The starting design was a 92-residue helical minibinder that lay with its first and third helices against a mostly helical patch of a DUF2493 domain-containing protein from Gemmatimonadota. Every structure and binding outcome here was computed, and none was measured.

Target sequence: MKTVFIGGSRKVFRLNEQIRLKLAEITERGFHVLVGDANGADRAVQAQLRDWGYTKVTVFFVGGAPRNNEGAWPTERIAPPSSARGADYYGAKDVVMARNAEAGLMIWDGKSKGTLANVRNLVREHKPVAVYVSQQKRFKNILDEAELQALSSGKQFGTAQSQAGTQAELFVGATVRTAARKRRRRAV

Starting binder: MDDDDFDEDSELLLDKFLKFAKFADELLEYLFSTLDPEELLKIMKKAKKRFKKILSKLPKDSFSYKVIKDLGTSFLEDFEEELEEKIKEAKQ

Predicted starting complex, target first:
């Protein structure tokens, strides 16, 4: 089964048509969605998937209960290290989602360091990640550390401008992975 | 052959819709830069009629119906709002 980590900035609380189209493509391909419980992008994604009746979702959370579970989906509770505080405490679930997923979709306000850390974790595991940068109103497929560095530095946008004319495939390996959405086998 | 054919798979219709939707923003930008409000209004009315016909081919409780209805309704609302602004500016 293909698994995707979907996340984004807490200051992104509406999904535009481009993001919703990408979500529709992910769901049409039958991906299992890993999503956090936060306000902002997490909740907006959850609400969209709920409205469409999509069921292949797991909500990850820390603490006693999920902050948001808009679709009443199965949940997975993550126990952060006892020393984790603040962003590290809540970020423990994001590390697990990045490790468990085969790809990522990140909705980034251009500022959130937590969202950028999610992209970095996926790239370090050689997993494709599509990043929607709200200020540029475009998706960027991030494949390696060089592209991640260009994304994070922001002020050296020659690379971003060269990528701006492409609404790329769902993920870099999407065309190769289209057959894999059959999930090869369910039975033994 | 008619797009209304009930034999068409709901997943195939969703796939075709999503492929079209990828170009919809660019197409709309082109149309607004090229056509006057009367021409745009005619196109919008035809698009609404076509959209309703596509939805009528799908079970209302299906995933495909919900996705197409949601995305298509949002697109048509944006089209209508932008056209109303263009008409308002033309009257000033």
């Amino acid at each position: 089964m293909k698994t995707v980590f979907i996340g984004g900035s807490r200051k992104v609380f509406r999904l535009n048509e481009q993001i919703r189209l990408k979500l529709a493509e992910i769901t049409e391909r039958g991906f299992h969605v890993l999503v956090g419980d936060a306000n902002g992008a997490d909740r907006a994604v959850q609400a969209q998937l709920r409205d469409w009746g999509y069921t292949k979702v797991t909500v990850f959370f820390v603490g006693g209960a999920p902050r948001n579970n808009e679709g009443a989906w199965p949940t997975e509770r993550i126990a952060p290290p006892s020393s984790a505080r603040g962003a590290d405490y809540y970020g423990a679930k994001d590390v697990v989602m990045a490790r468990n997923a085969e790809a990522g979709l990140m909705i980034w306000d251009g500022k959130s360091k937590g969202t950028l850390a999610n992209v970095r974790n996926l790239v370090r595991e050689h997993k494709p990640v599509a990043v929607y940068v709200s200020q540029q109103k475009r998706f960027k497929n991030i494949l390696d550390e060089a592209e991640l560095q260009a994304l994070s530095s922001g002020k050296q946008f020659g690379t971003a401008q060269s990528q701006a004319g492409t609404q790329a495939e769902l993920f870099v390996g999407a065309t190769v992975r289209t057959a894999a959405r059959k999930r090869r086998r369910r039975a033994v | 052959m008619d797009d209304d054919d009930f034999d068409e798979d709901s997943e195939l219709l969703l796939d075709k819709f999503l492929k079209f939707a990828k170009f919809a923003d660019e197409l709309l930008e082109y149309l607004f830069s090229t056509l006057d409000p009367e021409e745009l209004l005619k196109i919008m009315k035809k698009a609404k009629k076509r959209f309703k016909k596509i939805l009528s081919k799908l079970p209302k409780d299906s995933f495909s119906y919900k996705v197409i209805k949601d995305l298509g309704t949002s697109f048509l609302e944006d089209f209508e709002e932008e056209l109303e602004e263009k008409i308002k500016e033309a009257k000033q």

On binder helix 1, Leu14 rested against target Glu28, Leu18 against target Ala24, Glu25 and Glu28, and Ala21 against target Leu21. Binder Lys22 formed a salt bridge with target Glu25, while binder Asp15 sat near the like-charged target Glu28.

On binder helix 3, Phe63, Lys66, Val67 and Leu71 gathered around target Trp52, with Phe63 also reaching target Thr27 and Tyr54, and Leu71 target Arg20. Binder Asp70 made a salt bridge and a backbone hydrogen bond with target Arg20, plus hydrogen bonds to target Gln48 and Trp52. Binder Ser74 hydrogen-bonded to target Glu17 and Arg20. Each variant changed the running best binder, initially this design, and was compared with it.

With Asp70Ser and Lys91Ala, predicted affinity stayed about where it was, and neither change was kept. Serine gave up the salt bridge and the bonds to target Gln48 and Trp52, but it still hydrogen-bonded to target Arg20 and lay against Trp52, which may have been enough. Binder position 91 had no lasting contact with the target in either form.

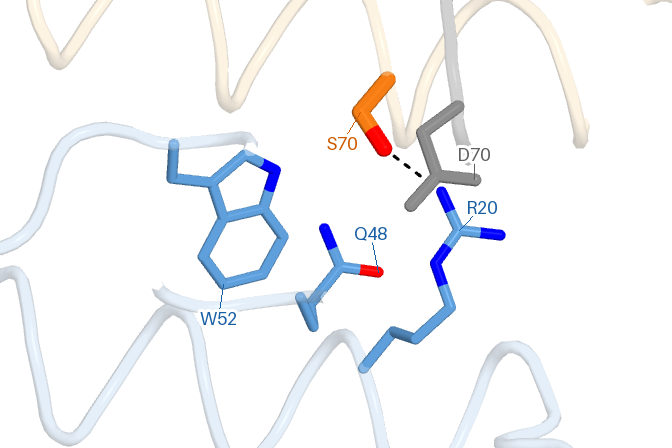
Asp70Ser, with the old side chain in gray, the new one in orange, and target Arg20, Gln48 and Trp52 in blue. Dashes in these pictures mark polar contacts in a single prediction; only those that persist from model to model count as bonds in the text.

The variant with Val67Lys and Asp70Met gave a large loss of predicted affinity and could not be placed reliably on the target. Lysine would bring a charge to where valine met target Trp52, and methionine cannot reproduce aspartate's polar bonds, so either change could have been responsible.

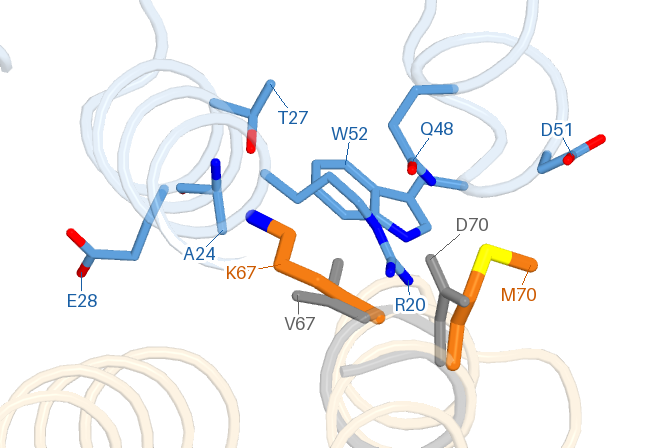
Asp70Met and Val67Lys laid onto the earlier pose, with target residues including Arg20, Gln48 and Trp52.

For Val67Met with Phe75Tyr, the computed verdict was strongly detrimental. No trustworthy binding mode emerged. The longer methionine may not have fitted valine's spot beside target Trp52. Binder Phe75 had only grazed target Glu17, but an effect of the added hydroxyl could not be excluded.

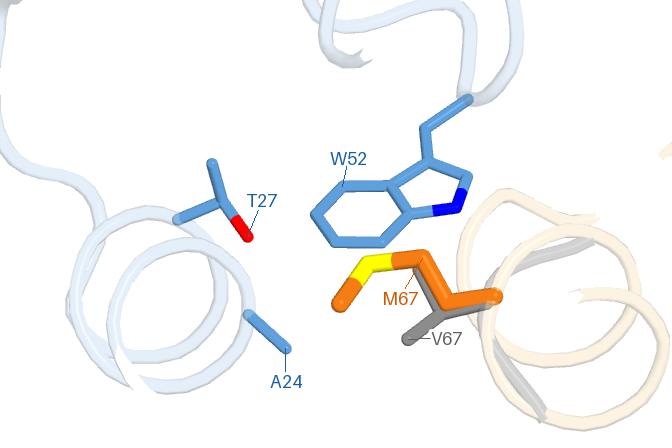
Val67Met laid onto the earlier pose, beside target Ala24, Thr27 and Trp52.

Given Lys22Asn and Phe63Trp, the binder was predicted to hold the target more loosely. Binder Asn22 touched target Leu21 and had a hydrogen bond to target Glu25 in place of the salt bridge. Binder Trp63 kept phenylalanine's partners and added target Glu28. The lost charge pair or the bulkier ring may have outweighed the extra contacts.

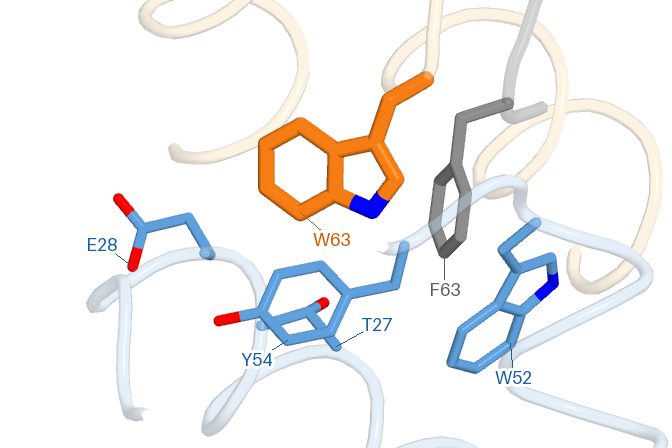
Phe63Trp with target Thr27, Glu28, Trp52 and Tyr54.

Phe63Ile and Leu71Val made for a far worse predicted binder, with an uncertain position on the target. Both original residues had pressed against target Trp52, and both replacements are smaller and branch close to the backbone. They probably covered that ring less well.

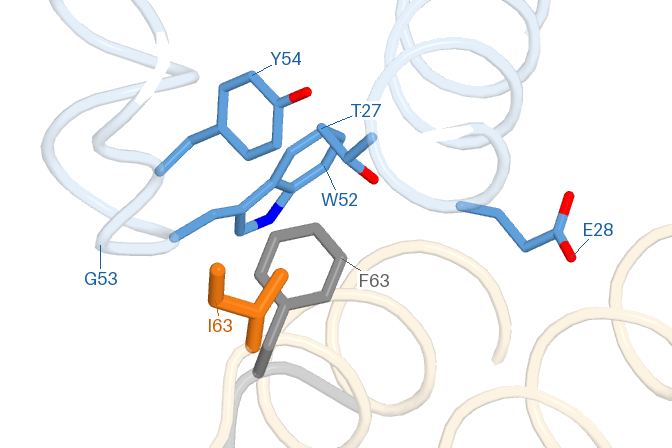
Phe63Ile among target Thr27, Glu28, Trp52, Gly53 and Tyr54.

With Leu18Ala and Asp70Glu, the binder was expected to bind much less tightly. There was no dependable complex to inspect, but alanine would remove most of the side chain that had lain across target Ala24, Glu25 and Glu28. Glutamate keeps aspartate's charge, though its extra carbon could misalign the bonds to target Arg20, Gln48 and Trp52.

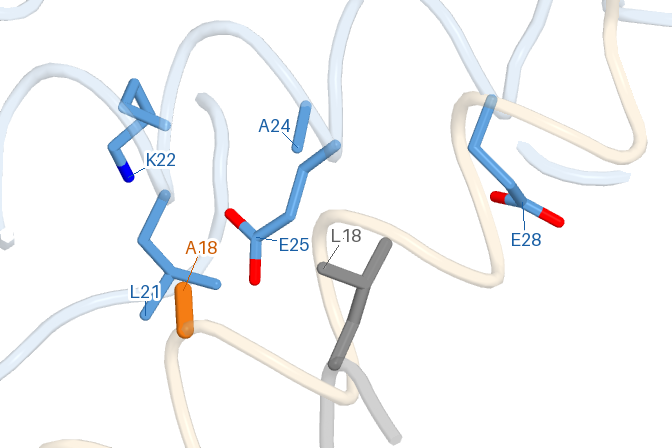
Leu18Ala laid onto the earlier pose, facing target Leu21, Lys22, Ala24, Glu25 and Glu28.

With Lys66Tyr and Asp70Ser, predicted affinity fell sharply, and the binder's placement became unclear. Since Ser70 had been tolerated earlier, suspicion fell on the tyrosine or on the combination. A rigid ring may not settle against target Trp52 as the flexible lysine chain had.

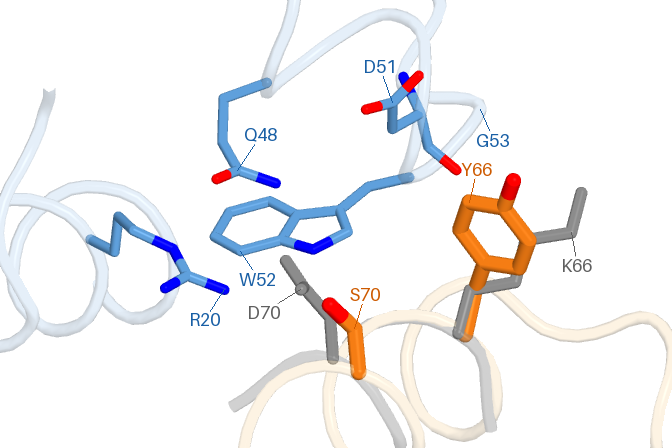
Asp70Ser and Lys66Tyr laid onto the earlier pose, near target Arg20, Gln48, Asp51, Trp52 and Gly53.

Leu18Phe with Lys22Glu led to a large predicted loss, without a credible docked arrangement. The charge reversal would turn attraction to target Glu25 into repulsion, and phenylalanine may have been too bulky for leucine's place on the same target helix.

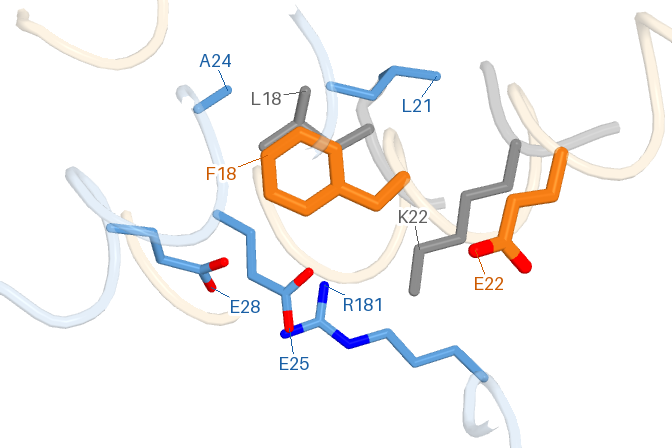
Leu18Phe and Lys22Glu with target Leu21, Ala24, Glu25, Glu28 and Arg181.

The computed verdict on Val67Ala with Leu71Asn was heavily unfavorable. The new contacts could not be read with confidence, but both old side chains had given target Trp52 a nonpolar surface. Shrinking one and making the other polar plausibly dismantled that patch.

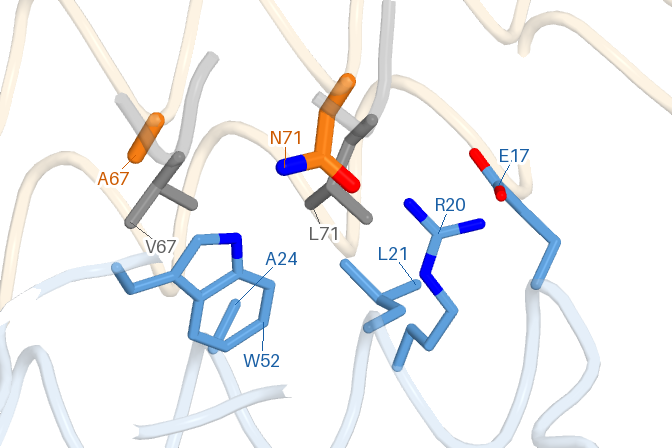
Leu71Asn and Val67Ala laid onto the earlier pose, with target residues including Arg20, Leu21 and Trp52.

Carrying Lys22Gln and Asp70Ser, the binder was modelled as binding far more loosely, in no well-defined orientation. These changes removed the charges that had paired with target Glu25 and Arg20. Losing the Arg20 salt bridge had been tolerable before, but losing one on each binder helix may have been too much.

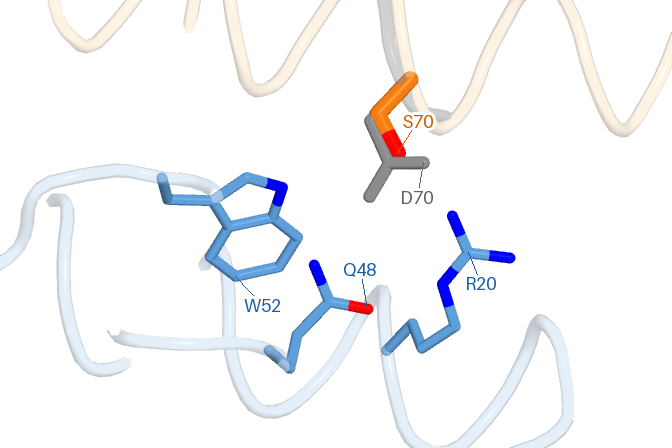
Asp70Ser laid onto the earlier pose, beside target Arg20, Gln48 and Trp52.

Leu14Ile and Phe75Tyr made for a much poorer binder in the prediction, and left the complex unresolved. Binder Leu14 had leaned on target Glu28 and binder Phe75 had just brushed target Glu17, which hardly explains so large a drop from such mild changes. Tyr75 had appeared in an earlier heavy loss, but was not tested alone.

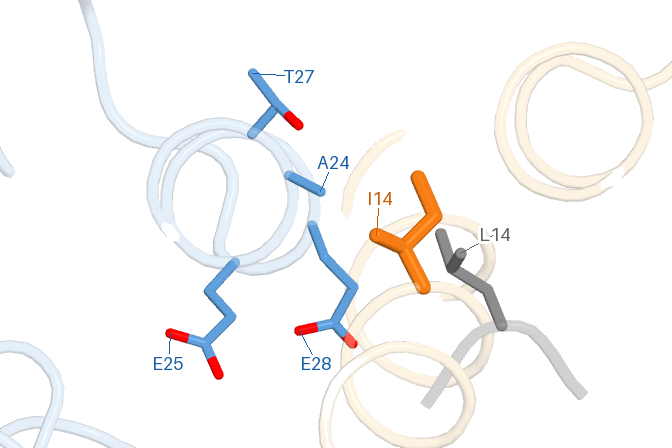
Leu14Ile laid onto the earlier pose, near target Ala24, Glu25, Thr27 and Glu28.

With Lys22Arg and Leu71Asp, binding was expected to be far weaker, and no reliable fit was found. Arginine preserves the positive charge facing target Glu25, so the likelier culprit was aspartate, a short charged group where leucine had nestled against target Arg20 and Trp52.

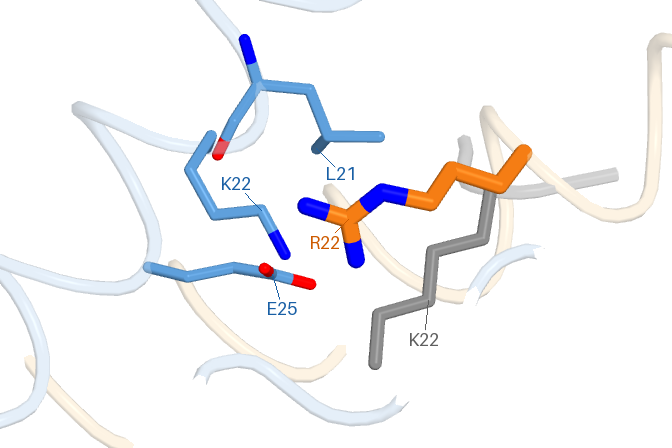
Lys22Arg laid onto the earlier pose, opposite the target's Leu21, Lys22 and Glu25.

With Val67Arg and Leu71Tyr, modelled affinity dropped steeply. The bound geometry was uncertain, but swapping two compact nonpolar residues for larger, more polar ones could have crowded target Trp52.

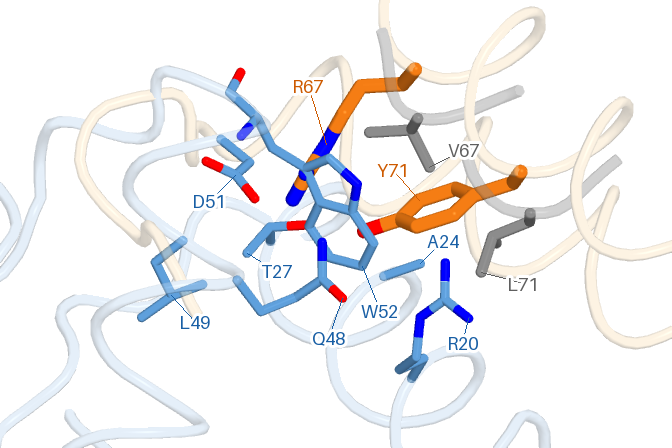
Leu71Tyr and Val67Arg laid onto the earlier pose, with target residues including Arg20, Ala24 and Trp52.

The Lys22His and Val67Phe variant showed a large loss in predicted affinity and had no convincing placement. Histidine is mostly uncharged at neutral pH and so a weaker partner for target Glu25, while phenylalanine may have overfilled the space beside target Trp52. The starting design remained the running best.

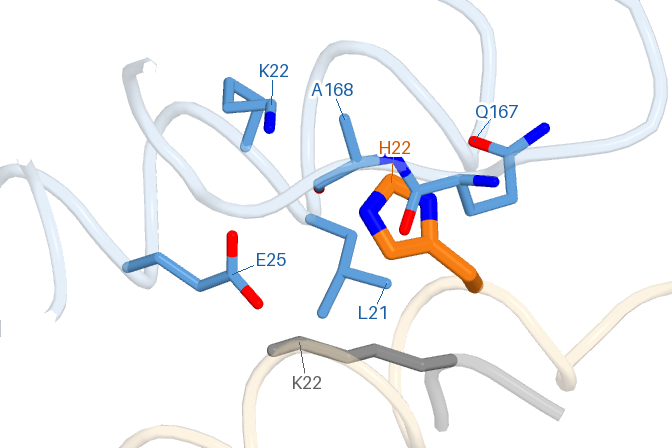
Lys22His laid onto the earlier pose, with the target's Leu21, Lys22, Glu25, Gln167 and Ala168.

For Glu11His with Leu12Glu, the computed verdict was beneficial, and both changes were carried forward. Binder Glu11 had scarcely reached target Glu28, another acid. His11 lay against that residue and hydrogen-bonded to both its side chain and its backbone. Binder position 12 had no persistent target contact before or after, so histidine offered the more visible explanation, although the two changes were not separated.

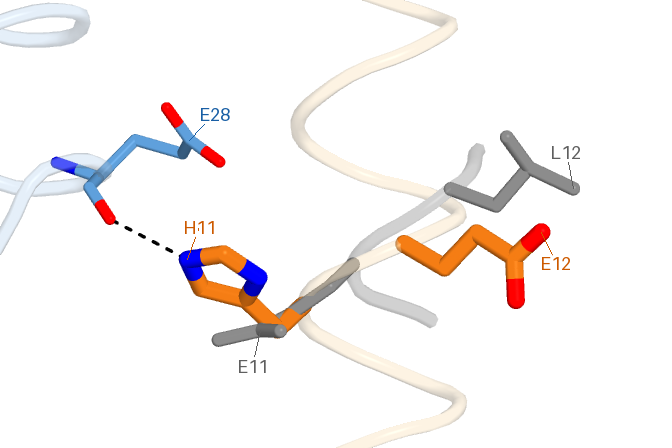
Glu11His and Leu12Glu with target Glu28.

Given Asp15Met and Lys19Arg, the binder was predicted to bind much like the running best, and the changes were dropped. Methionine stayed in contact with target Glu28 and removed aspartate's like charge, while binder position 19 remained without a steady partner. However, the binder shifted and its His11 lost the bond to the backbone of target Glu28, so gain and loss may have cancelled.

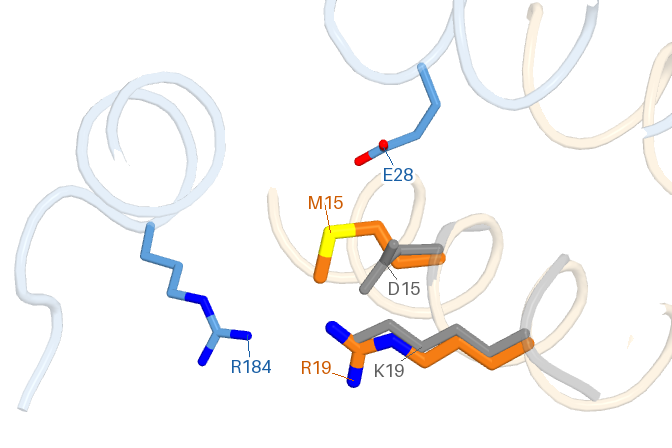
Asp15Met and Lys19Arg with target Glu28 and Arg184, the old binder laid onto the new pose.

Lys22Arg and Leu27Asn made for a far better predicted binder, which became the running best. In the previous one, binder Lys22 had been only just in touch with target Glu25. Arg22 formed a salt bridge with it and lay against target Leu21, despite coming near the target's own positive Lys22. The binder also shifted, bringing its Leu71 onto target Leu21. Arginine's reach and broad charged tip may suit this spot, which would fit with Asp71 having spoiled the earlier arginine variant. Binder position 27 had no stable target contact in either form, but it could have contributed indirectly.

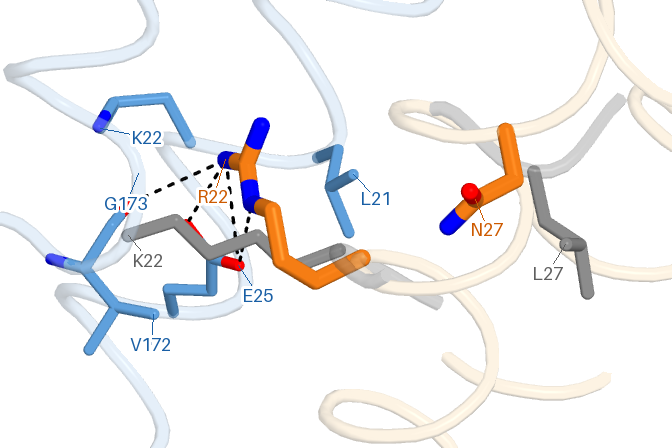
Lys22Arg and Leu27Asn with the target's Leu21, Lys22, Glu25, Val172 and Gly173, the old binder laid onto the new pose.

With Phe20Gln and Ala47Gly, the binder was expected to bind about as tightly, so neither was adopted. Neither position engaged the target consistently, before or after. The binder sat differently on the target, which the contacts did not explain.

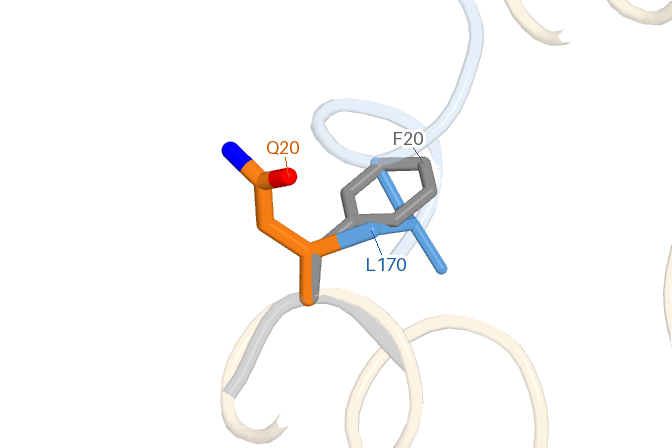
Phe20Gln with target Leu170, the old binder laid onto the new pose.

The best design overall carried Glu11His, Leu12Glu, Lys22Arg and Leu27Asn. It was predicted to bind far better than the start, and its interface was modelled with confidence.

Final binder: MDDDDFDEDSHELLDKFLKFARFADENLEYLFSTLDPEELLKIMKKAKKRFKKILSKLPKDSFSYKVIKDLGTSFLEDFEEELEEKIKEAKQ

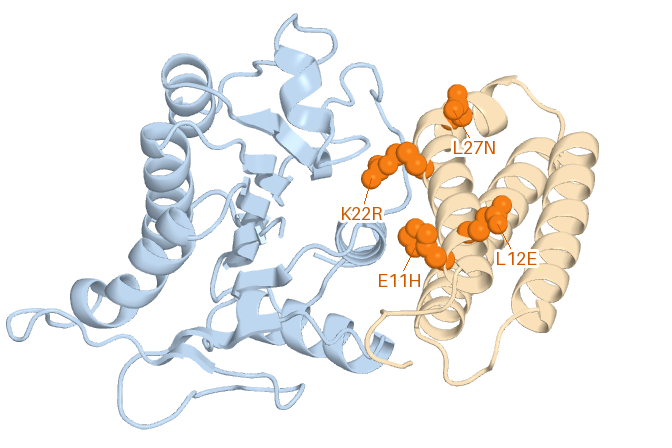
The whole final complex, with the target pale blue, the binder pale orange, and side chains that differ from the start as orange spheres.

For this target, the predictions favored a binder helix 1 that complements the acidic stretch: a hydrogen-bonding histidine at 11 for target Glu28, arginine at 22 for target Glu25 and Leu21, and leucines at 14 and 18 between them. In the final model, binder Asp25 also reached target Leu21 and Arg183, and binder Glu26 met target Val176, though neither position was varied. On binder helix 3, the predictions favored keeping Phe63, Lys66, Val67 and Leu71 around target Trp52, Phe75 against target Glu17 and Leu21, and short polar residues at 70 and 74 facing target Arg20.

Because the changes came in pairs, warnings about single positions are inferences. With that limit, the predictions argued against resizing the nonpolar residues around target Trp52 or making them polar, lengthening binder residue 70, replacing binder Leu18, and giving up the positive charge opposite target Glu25.